Interviewer: The target is the putative toxin YafQ from Pasteurellaceae: MSEEKPLKVSYSKQFVRDLTDLAKRSPNVLIGSKYITAIHCLLNRLPLPENYQDHALVGEWKGYRDCHIQGDLVLIYQYVIQDEFDELKFSRLNIHSQTALK

The starting design is a 74-residue minibinder: NMIEELEEELEELLEELKEAKKNGASSKEIVKKIIELQELLIEYYKELKEEGKSEEEIEKAFSKYFKKFRKIFS

Co-folded model of the target and the binder:
Amino acid sequence: MSEEKPLKVSYSKQFVRDLTDLAKRSPNVLIGSKYITAIHCLLNRLPLPENYQDHALVGEWKGYRDCHIQGDLVLIYQYVIQDEFDELKFSRLNIHSQTALK
Amino acid sequence: NMIEELEEELEELLEELKEAKKNGASSKEIVKKIIELQELLIEYYKELKEEGKSEEEIEKAFSKYFKKFRKIFS
């Protein structure tokens, strides 16, 4: 576990749109313990609990990871190694986006 | 103390979000406030962990804010 480099957080445009959609359809997810626990683990570079099924994506999604928050909801994120800091990029938070997540 | 300050900030932000939603604020404005709320909750989580709270105790502390947030968007 590397705790030495600063971690900067960013949110993609698509993630922001996903948040808007969730706020309208299932707002309680966004401050629920399952989601907040996942965010906490990622920000502190702790392993996610096994039930999240966190795993690396491959091929053209290399560098991205997929974890399951609840039901069909998945969080797509990426750690990016930089010289002076690492970056945690939140890419998607969506209920089973068929074209983006397969 | 830091936890009390964060709790006050959480309450203020939830009230701001409630007013924004009630007044028909744009989707961008609502999302900006949701992101701010998430950042405060993450900081609150860190402070509770530093005080030695268990995951169960943290979930209990969060329940008040979860309930308020749900009502805003129900």
């Amino acid at each position: 576990m590397s705790e030495e480099k600063p971690l900067k957080v960013s949110y993609s445009k698509q993630f922001v749109r996903d948040l808007t959609d969730l706020a309208k359809r299932s707002p309680n997810v966004l401050i629920g313990s399952k989601y907040i626990t996942a965010i906490h683990c990622l920000l502190n570079r702790l392993p996610l609990p096994e039930n999240y099924q966190d795993h690396a994506l491959v091929g053209e999604w290399k560098g991205y990871r997929d974890c399951h928050i609840q039901g069909d909801l998945v969080l797509i994120y990426q750690y990016v190694i930089q010289d002076e800091f690492d970056e945690l990029k939140f890419s998607r938070l969506n209920i089973h986006s068929q074209t983006a997540l397969k | 103390n830091m936890i009390e300050e964060l709790e006050e900030e959480l309450e203020e932000l939830l009230e701001e979000l409630k007013e924004a939603k009630k007044n028909g604020a744009s989707s961008k404005e609502i999302v900006k406030k949701i992101i701010e709320l998430q950042e405060l909750l993450i900081e609150y989580y860190k402070e509770l962990k530093e005080e030695g709270k268990s995951e169960e105790e943290i979930e209990k502390a969060f329940s008040k804010y979860f309930k308020k947030f749900r009502k805003i968007f129900s």

Designer: Every structure and change in binding here is predicted, not measured.

Interviewer: What does Val31→Ile/Phe73→Trp in the binder do to the strength of the complex?

Designer: Nothing notable is predicted. With or without these larger side chains on helices 2 and 3, the binder has no reliable placement on the target. The starting design remains the current lead.

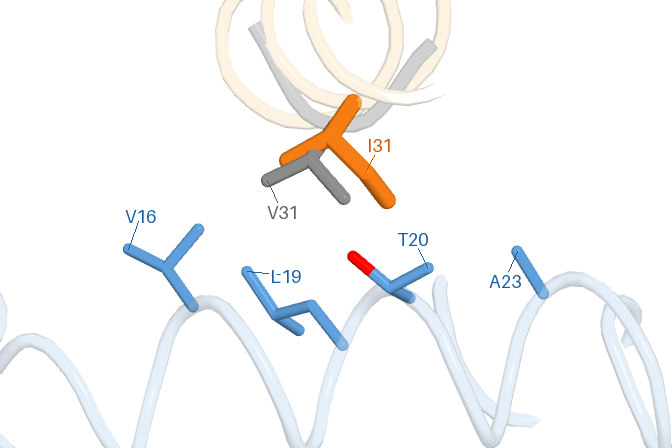
Binder Val31→Ile, with the old side chain gray, the new one orange, and target Val16, Leu19, Thr20 and Ala23 blue. In every panel, a dashed line is a polar contact in that particular model; some don't hold up in repeat predictions, and the text doesn't count them.

Interviewer: Is Gln38→Phe/Phe69→Ile a gain-of-affinity pair?

Designer: No, it reduces predicted affinity. Helix 2 gains a ring and helix 3 loses one, but there are no trustworthy contacts to explain the decline.

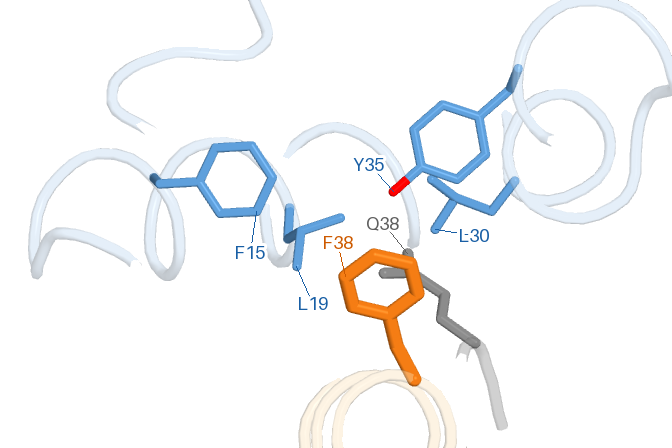
Binder Gln38→Phe with target Phe15, Leu19, Leu30 and Tyr35.

Interviewer: Choose one label for Phe73→Leu: beneficial, detrimental, or neutral.

Designer: Neutral, as modelled. A smaller hydrophobic residue near the binder's end leaves its placement unresolved.

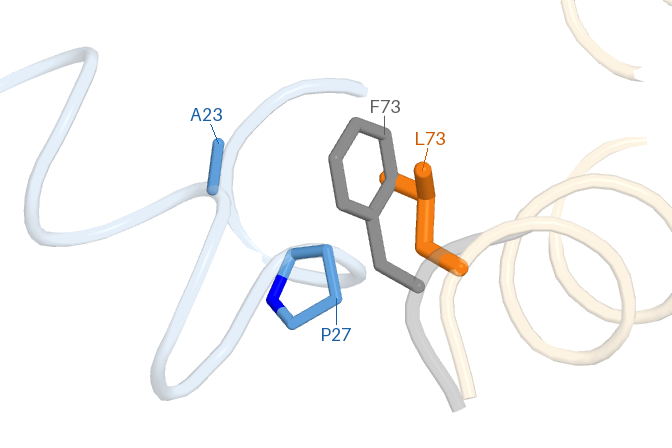
Binder Phe73→Leu with target Ala23 and Pro27.

Interviewer: Explain briefly how Ser27→Gln/Val31→Thr changes binding.

Designer: It leaves predicted binding about as is. A longer polar side chain and a hydroxyl in place of a methyl, both on helix 2, still give no definite binding arrangement.

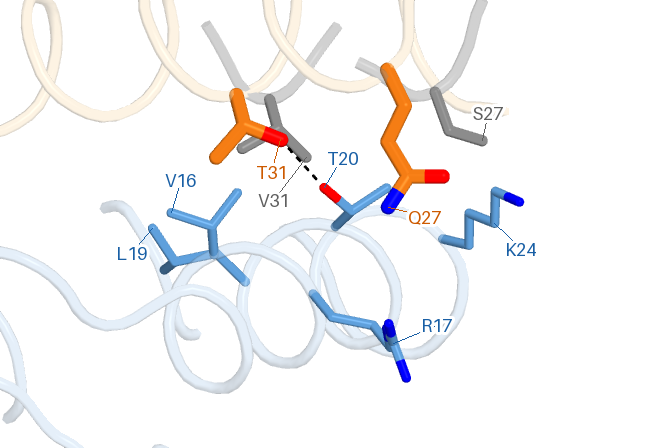
Binder Ser27→Gln/Val31→Thr with target Val16, Arg17, Leu19, Thr20 and Lys24.

Interviewer: What does Ile35→Val/Phe66→Asp do to the complex?

Designer: Nothing notable in the prediction. Trimming helix 2 and exchanging a ring for an acid on helix 3 leaves the interface uncertain.

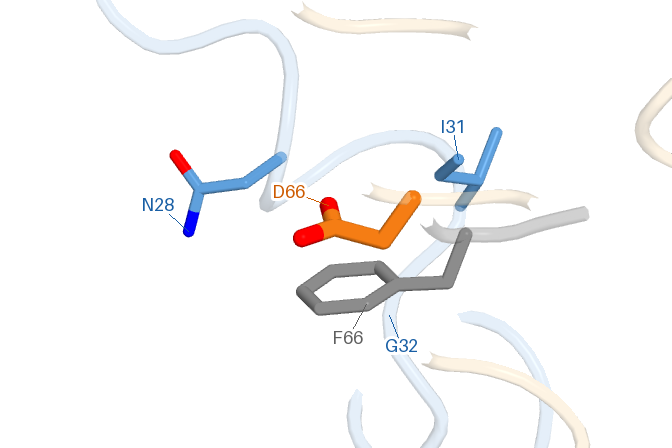
Binder Phe66→Asp with target Asn28, Ile31 and Gly32.

Interviewer: Is Phe66→Thr a gain-of-affinity substitution?

Designer: Yes, predicted affinity improves, and this becomes the current lead. The binder now takes a credible position, with Thr66 on helix 3 against target Asn28 and Ile31. The ring may have been too bulky there. Aspartate brought no such gain, though it carried a charge and came with another substitution.

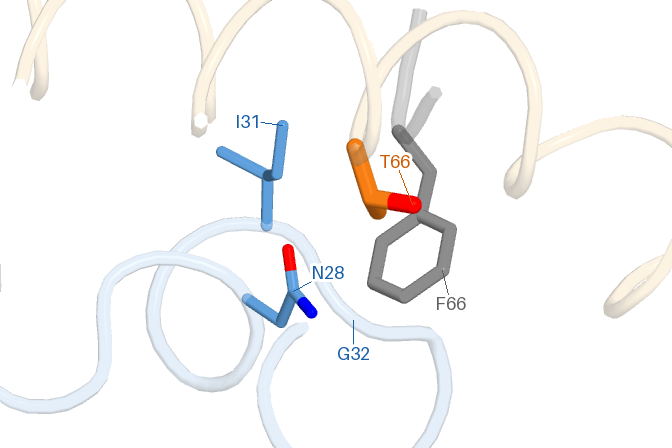
Binder Phe66→Thr with target Asn28, Ile31 and Gly32.

Interviewer: Is Gln38→Lys beneficial, detrimental, or neutral?

Designer: Strongly detrimental, as computed. Gln38 on helix 2 hydrogen-bonds to the backbone of target Leu30 and rests against target Tyr35 and Ile36. With lysine, the binder's position becomes uncertain. A neutral amide probably suits this largely nonpolar site better than a charge.

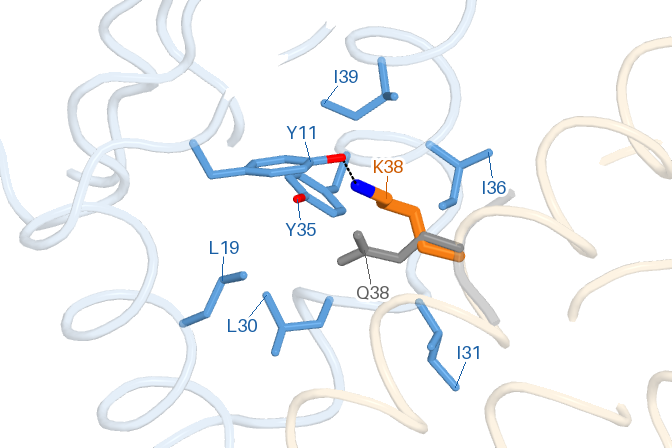
Binder Gln38→Lys with target residues including Leu30, Tyr35 and Ile36.

Interviewer: How does Leu41→Phe/Phe62→Tyr change binding?

Designer: It erodes predicted binding. Binder Leu41 meets target Ile31 and Ile36, while binder Phe62 meets target Ser33 and Ile36. The variant has no dependable fit, perhaps because enlarging both crowds their shared patch.

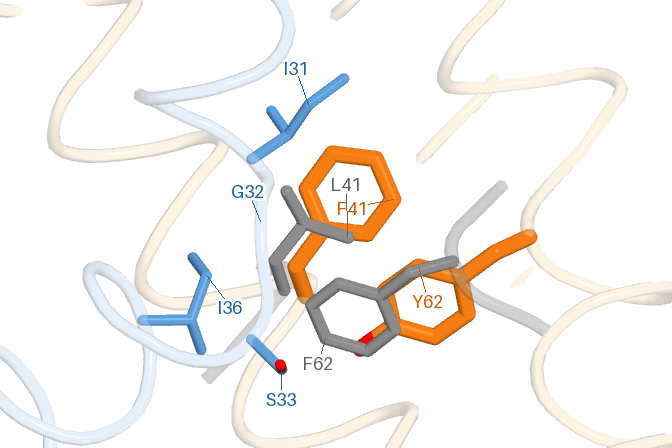
Binder Leu41→Phe/Phe62→Tyr with target Ile31, Gly32, Ser33 and Ile36.

Interviewer: What does Ser27→Lys/Thr66→Lys do to the strength of the complex?

Designer: Little is expected to change, so the current lead stays. Binder position 27 trades a glancing contact with target Thr20 for packing against Val16. Position 66 keeps target Ile31 but loses Asn28, and binder Phe62 loses target Ser33. These shifts may offset each other.

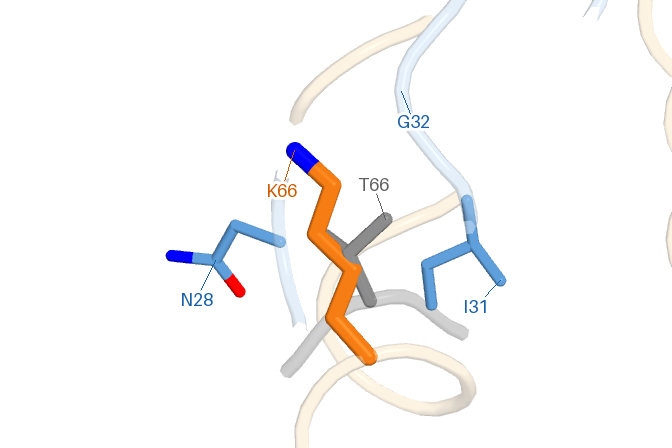
Binder Thr66→Lys with target Asn28, Ile31 and Gly32.

Interviewer: Does Phe62→Ile gain affinity?

Designer: No, modelled affinity falls. The ring on helix 3 lies against target Ser33 and Ile36, and with isoleucine the binder cannot be placed reliably. A shorter, branched side chain may not cover the same surface.

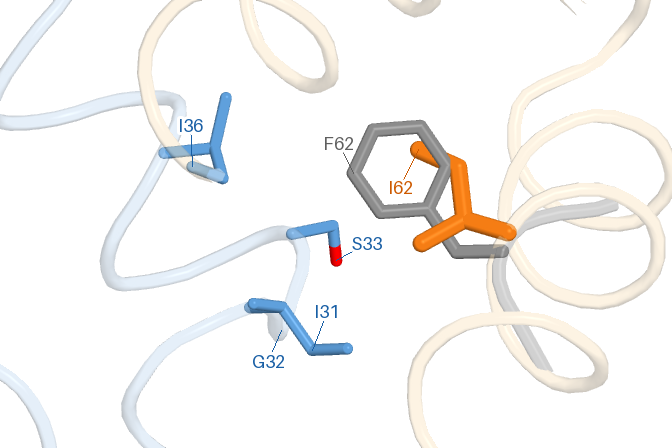
Binder Phe62→Ile, overlaid on the earlier design's pose, with target Ile31, Gly32, Ser33 and Ile36.

Interviewer: Which label fits Leu41→Tyr/Tyr45→Phe?

Designer: Detrimental, by prediction. Binder Leu41 sits against target Ile31 and Ile36, whereas binder Tyr45 only grazes target Ile36, Thr37 and His40. The variant's interface is unresolved. Both rings tried at 41 accompany a decline, suggesting limited room, though neither is tested alone.

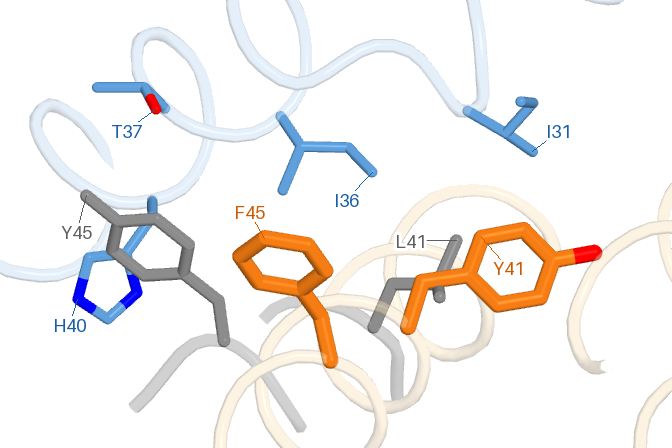
Binder Leu41→Tyr/Tyr45→Phe with target Ile31, Ile36, Thr37 and His40.

Interviewer: How does Thr66→Tyr/Arg70→Leu change binding?

Designer: It sharply erodes computed binding. Binder Thr66 touches target Asn28 and Ile31, and binder Arg70 touches target Pro27 and Asn28. Replacing both leaves no convincing arrangement. A ring at 66 is a plausible cause, but the two effects cannot be separated.

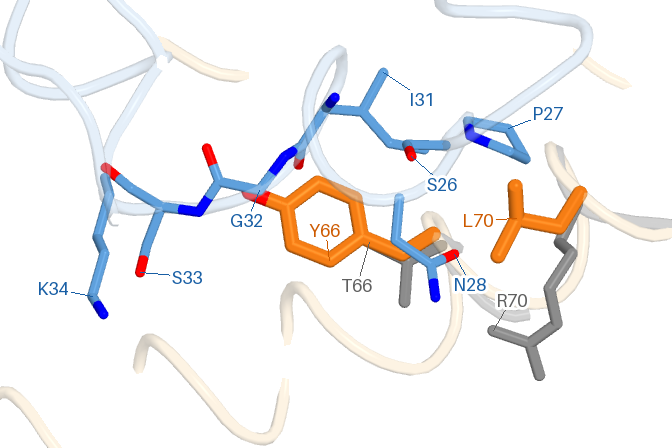
Binder Thr66→Tyr/Arg70→Leu, overlaid on the earlier design's pose, with target residues including Pro27, Asn28 and Ile31.

Interviewer: What does Glu36→Lys/Thr66→Phe do to the complex?

Designer: It is predicted to weaken it, and the placement becomes doubtful. Binder Glu36 has no consistent target contact, so suspicion falls on restoring phenylalanine where threonine meets target Asn28 and Ile31. The charge reversal could also contribute.

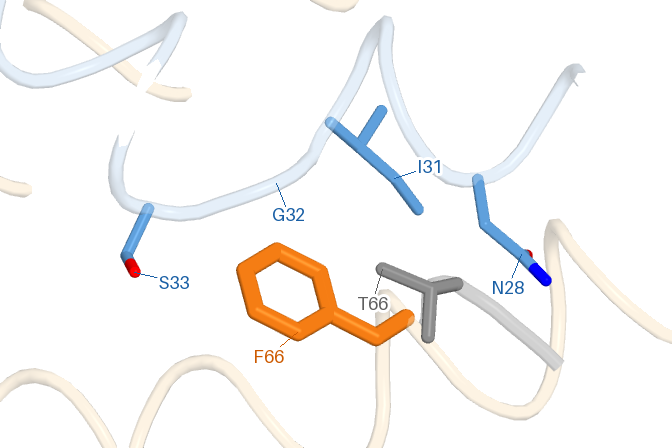
Binder Thr66→Phe with target Asn28, Ile31, Gly32 and Ser33.

Interviewer: Is Gln38→Phe alone a gain-of-affinity substitution?

Designer: No, predicted affinity drops steeply, and no clear binding position remains. Phenylalanine cannot donate glutamine's hydrogen bond to the backbone of target Leu30, and may crowd target Tyr35 and Ile36. Hydrophobicity alone seems insufficient here.

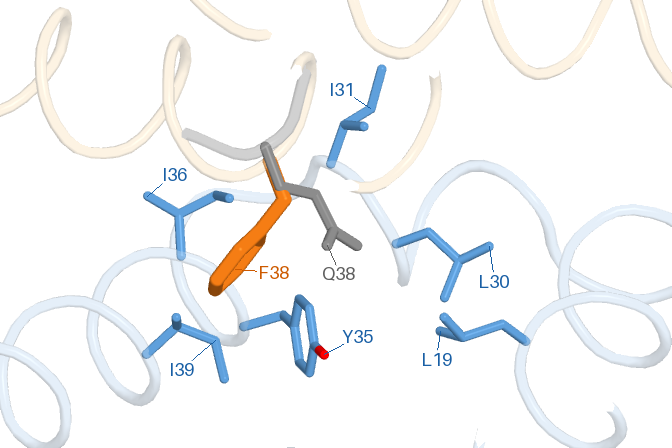
Binder Gln38→Phe, overlaid on the earlier design's pose, with target residues including Leu30, Tyr35 and Ile36.

Interviewer: Choose a label for Ser27→Lys/Ile42→Ala.

Designer: Strongly beneficial in the prediction, and both substitutions enter the current lead. On helix 2, Ala42 keeps isoleucine's contacts with target Ile39 and His40 but gives up Ile36. Binder Lys27 presses on target Thr20, which serine only brushed, although it sits near the like charge of target Lys24.

Elsewhere, binder Glu39 gains a hydrogen bond to target Tyr11, and binder Lys46 meets target His40 and hydrogen-bonds to Asn44. Binder Phe62 loses target Ser33. The smaller alanine may let helix 2 settle so that its neighbours reach their partners, but neither substitution is tested alone.

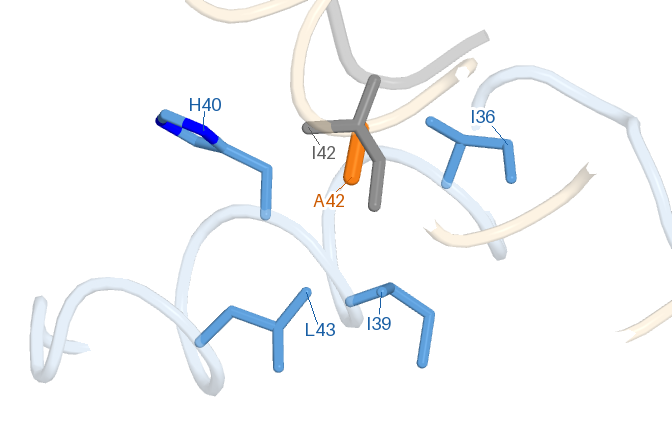
Binder Ile42→Ala with target Ile36, Ile39, His40 and Leu43.

Interviewer: Explain how Ile35→Phe/Phe62→Met changes binding.

Designer: It greatly erodes modelled binding. Binder position 35 keeps target Tyr11 but loses Leu19, and Met62 only skims target Ile36, where the ring had packed. Binder Ile34 gains target Leu19, but binder Lys27 and Leu37 lose target Thr20 and Ile31, respectively, and the hydrogen bond to target Asn44 disappears. Such scattered losses suggest that helix 2 shifts.

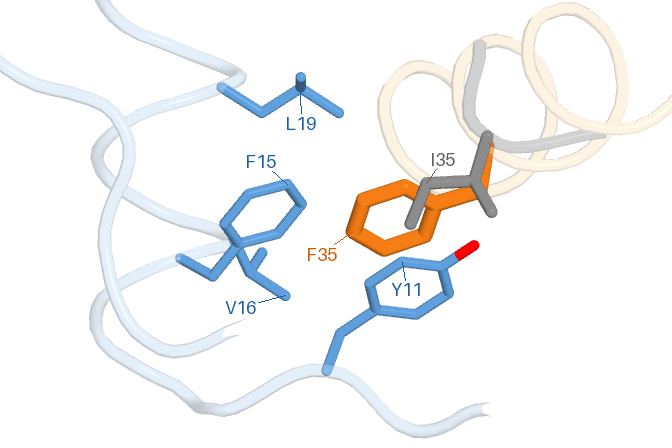
Binder Ile35→Phe with target Tyr11, Phe15, Val16 and Leu19.

Interviewer: What does Thr66→Lys/Arg70→Leu do to the strength of the complex?

Designer: It strengthens it, as predicted, giving a new current lead. Binder Lys66 keeps the contact with target Ile31 and adds a hydrogen bond to Ser33. Binder Leu70 covers target Pro27 and Asn28, where arginine was meeting only Asn28, while binder Leu37 loses target Ile31. Lysine's reach and leucine's nonpolar fit against proline may both help. Each appeared earlier in a pair that brought no gain, so the credit goes to the combination.

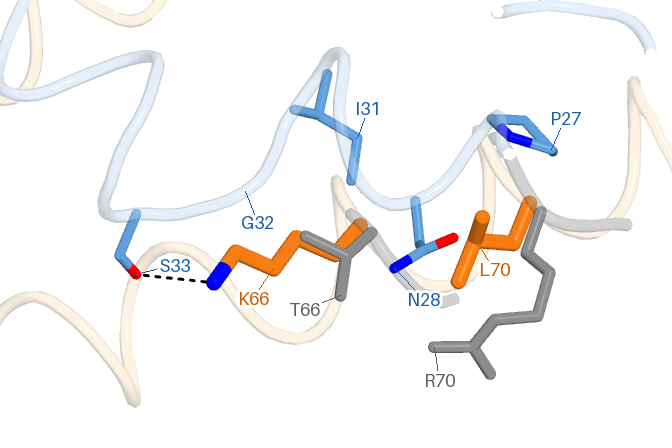
Binder Thr66→Lys/Arg70→Leu with target Pro27, Asn28, Ile31, Gly32 and Ser33.

Interviewer: Is Ile35→Phe by itself a gain-of-affinity substitution?

Designer: No, it greatly reduces predicted affinity. Isoleucine nestles against target Tyr11 and Leu19, whereas the ring reaches target Val9 and Phe90 instead. Hydrogen bonds from binder Glu39 to target Tyr11 and from binder Glu59 to target Ser33 are lost. Both trials with this ring suggest that its bulk disturbs the wider interface.

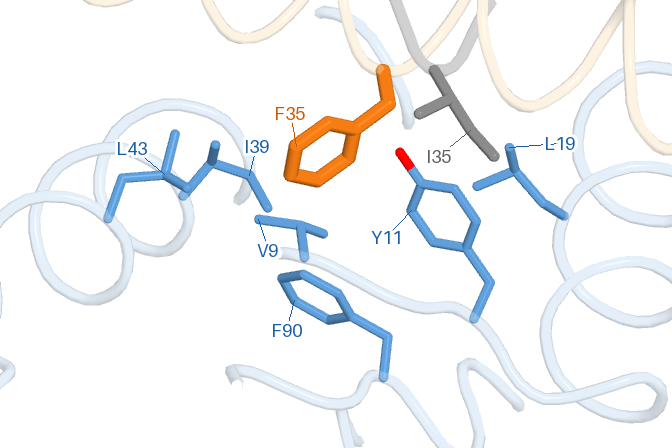
Binder Ile35→Phe with target residues including Val9, Tyr11, Leu19 and Phe90.

Interviewer: Which design is best overall?

Designer: The one carrying Ser27→Lys/Ile42→Ala/Phe66→Lys/Arg70→Leu, with a confidently modelled interface and far better predicted binding than the start. Its sequence is: NMIEELEEELEELLEELKEAKKNGASKKEIVKKIIELQELLAEYYKELKEEGKSEEEIEKAFSKYKKKFLKIFS

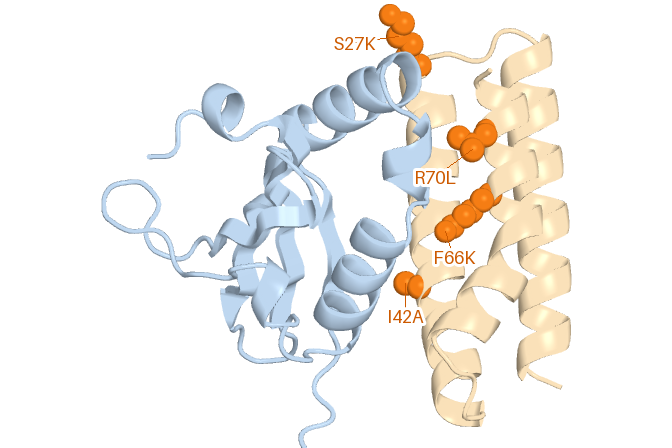
The final complex, with the target pale blue, the binder pale orange, and side chains that differ from the start as orange spheres.

Interviewer: What does this target want from a binder?

Designer: The predictions favor a closely fitted hydrophobic face on helices 2 and 3, supported by hydrogen bonds. On helix 2, that means Gln38's neutral amide for the backbone of target Leu30, aliphatic Ile35 against target Tyr11 and Leu19, and Leu41 against target Ile31 and Ile36. A small residue at 42 appears to suit, flanked by polar Glu39 and Lys46 reaching target Tyr11 and Asn44.

On helix 3, they favor Phe62 against target Ile36, and threonine at 66 or, better, Lys66 paired with Leu70. Binder Phe69 and Phe73 add nonpolar cover around target Pro27. They argue against lysine or phenylalanine at 38, phenylalanine at 35 and isoleucine at 62, and against aromatic rings at 66 and, less certainly, 41.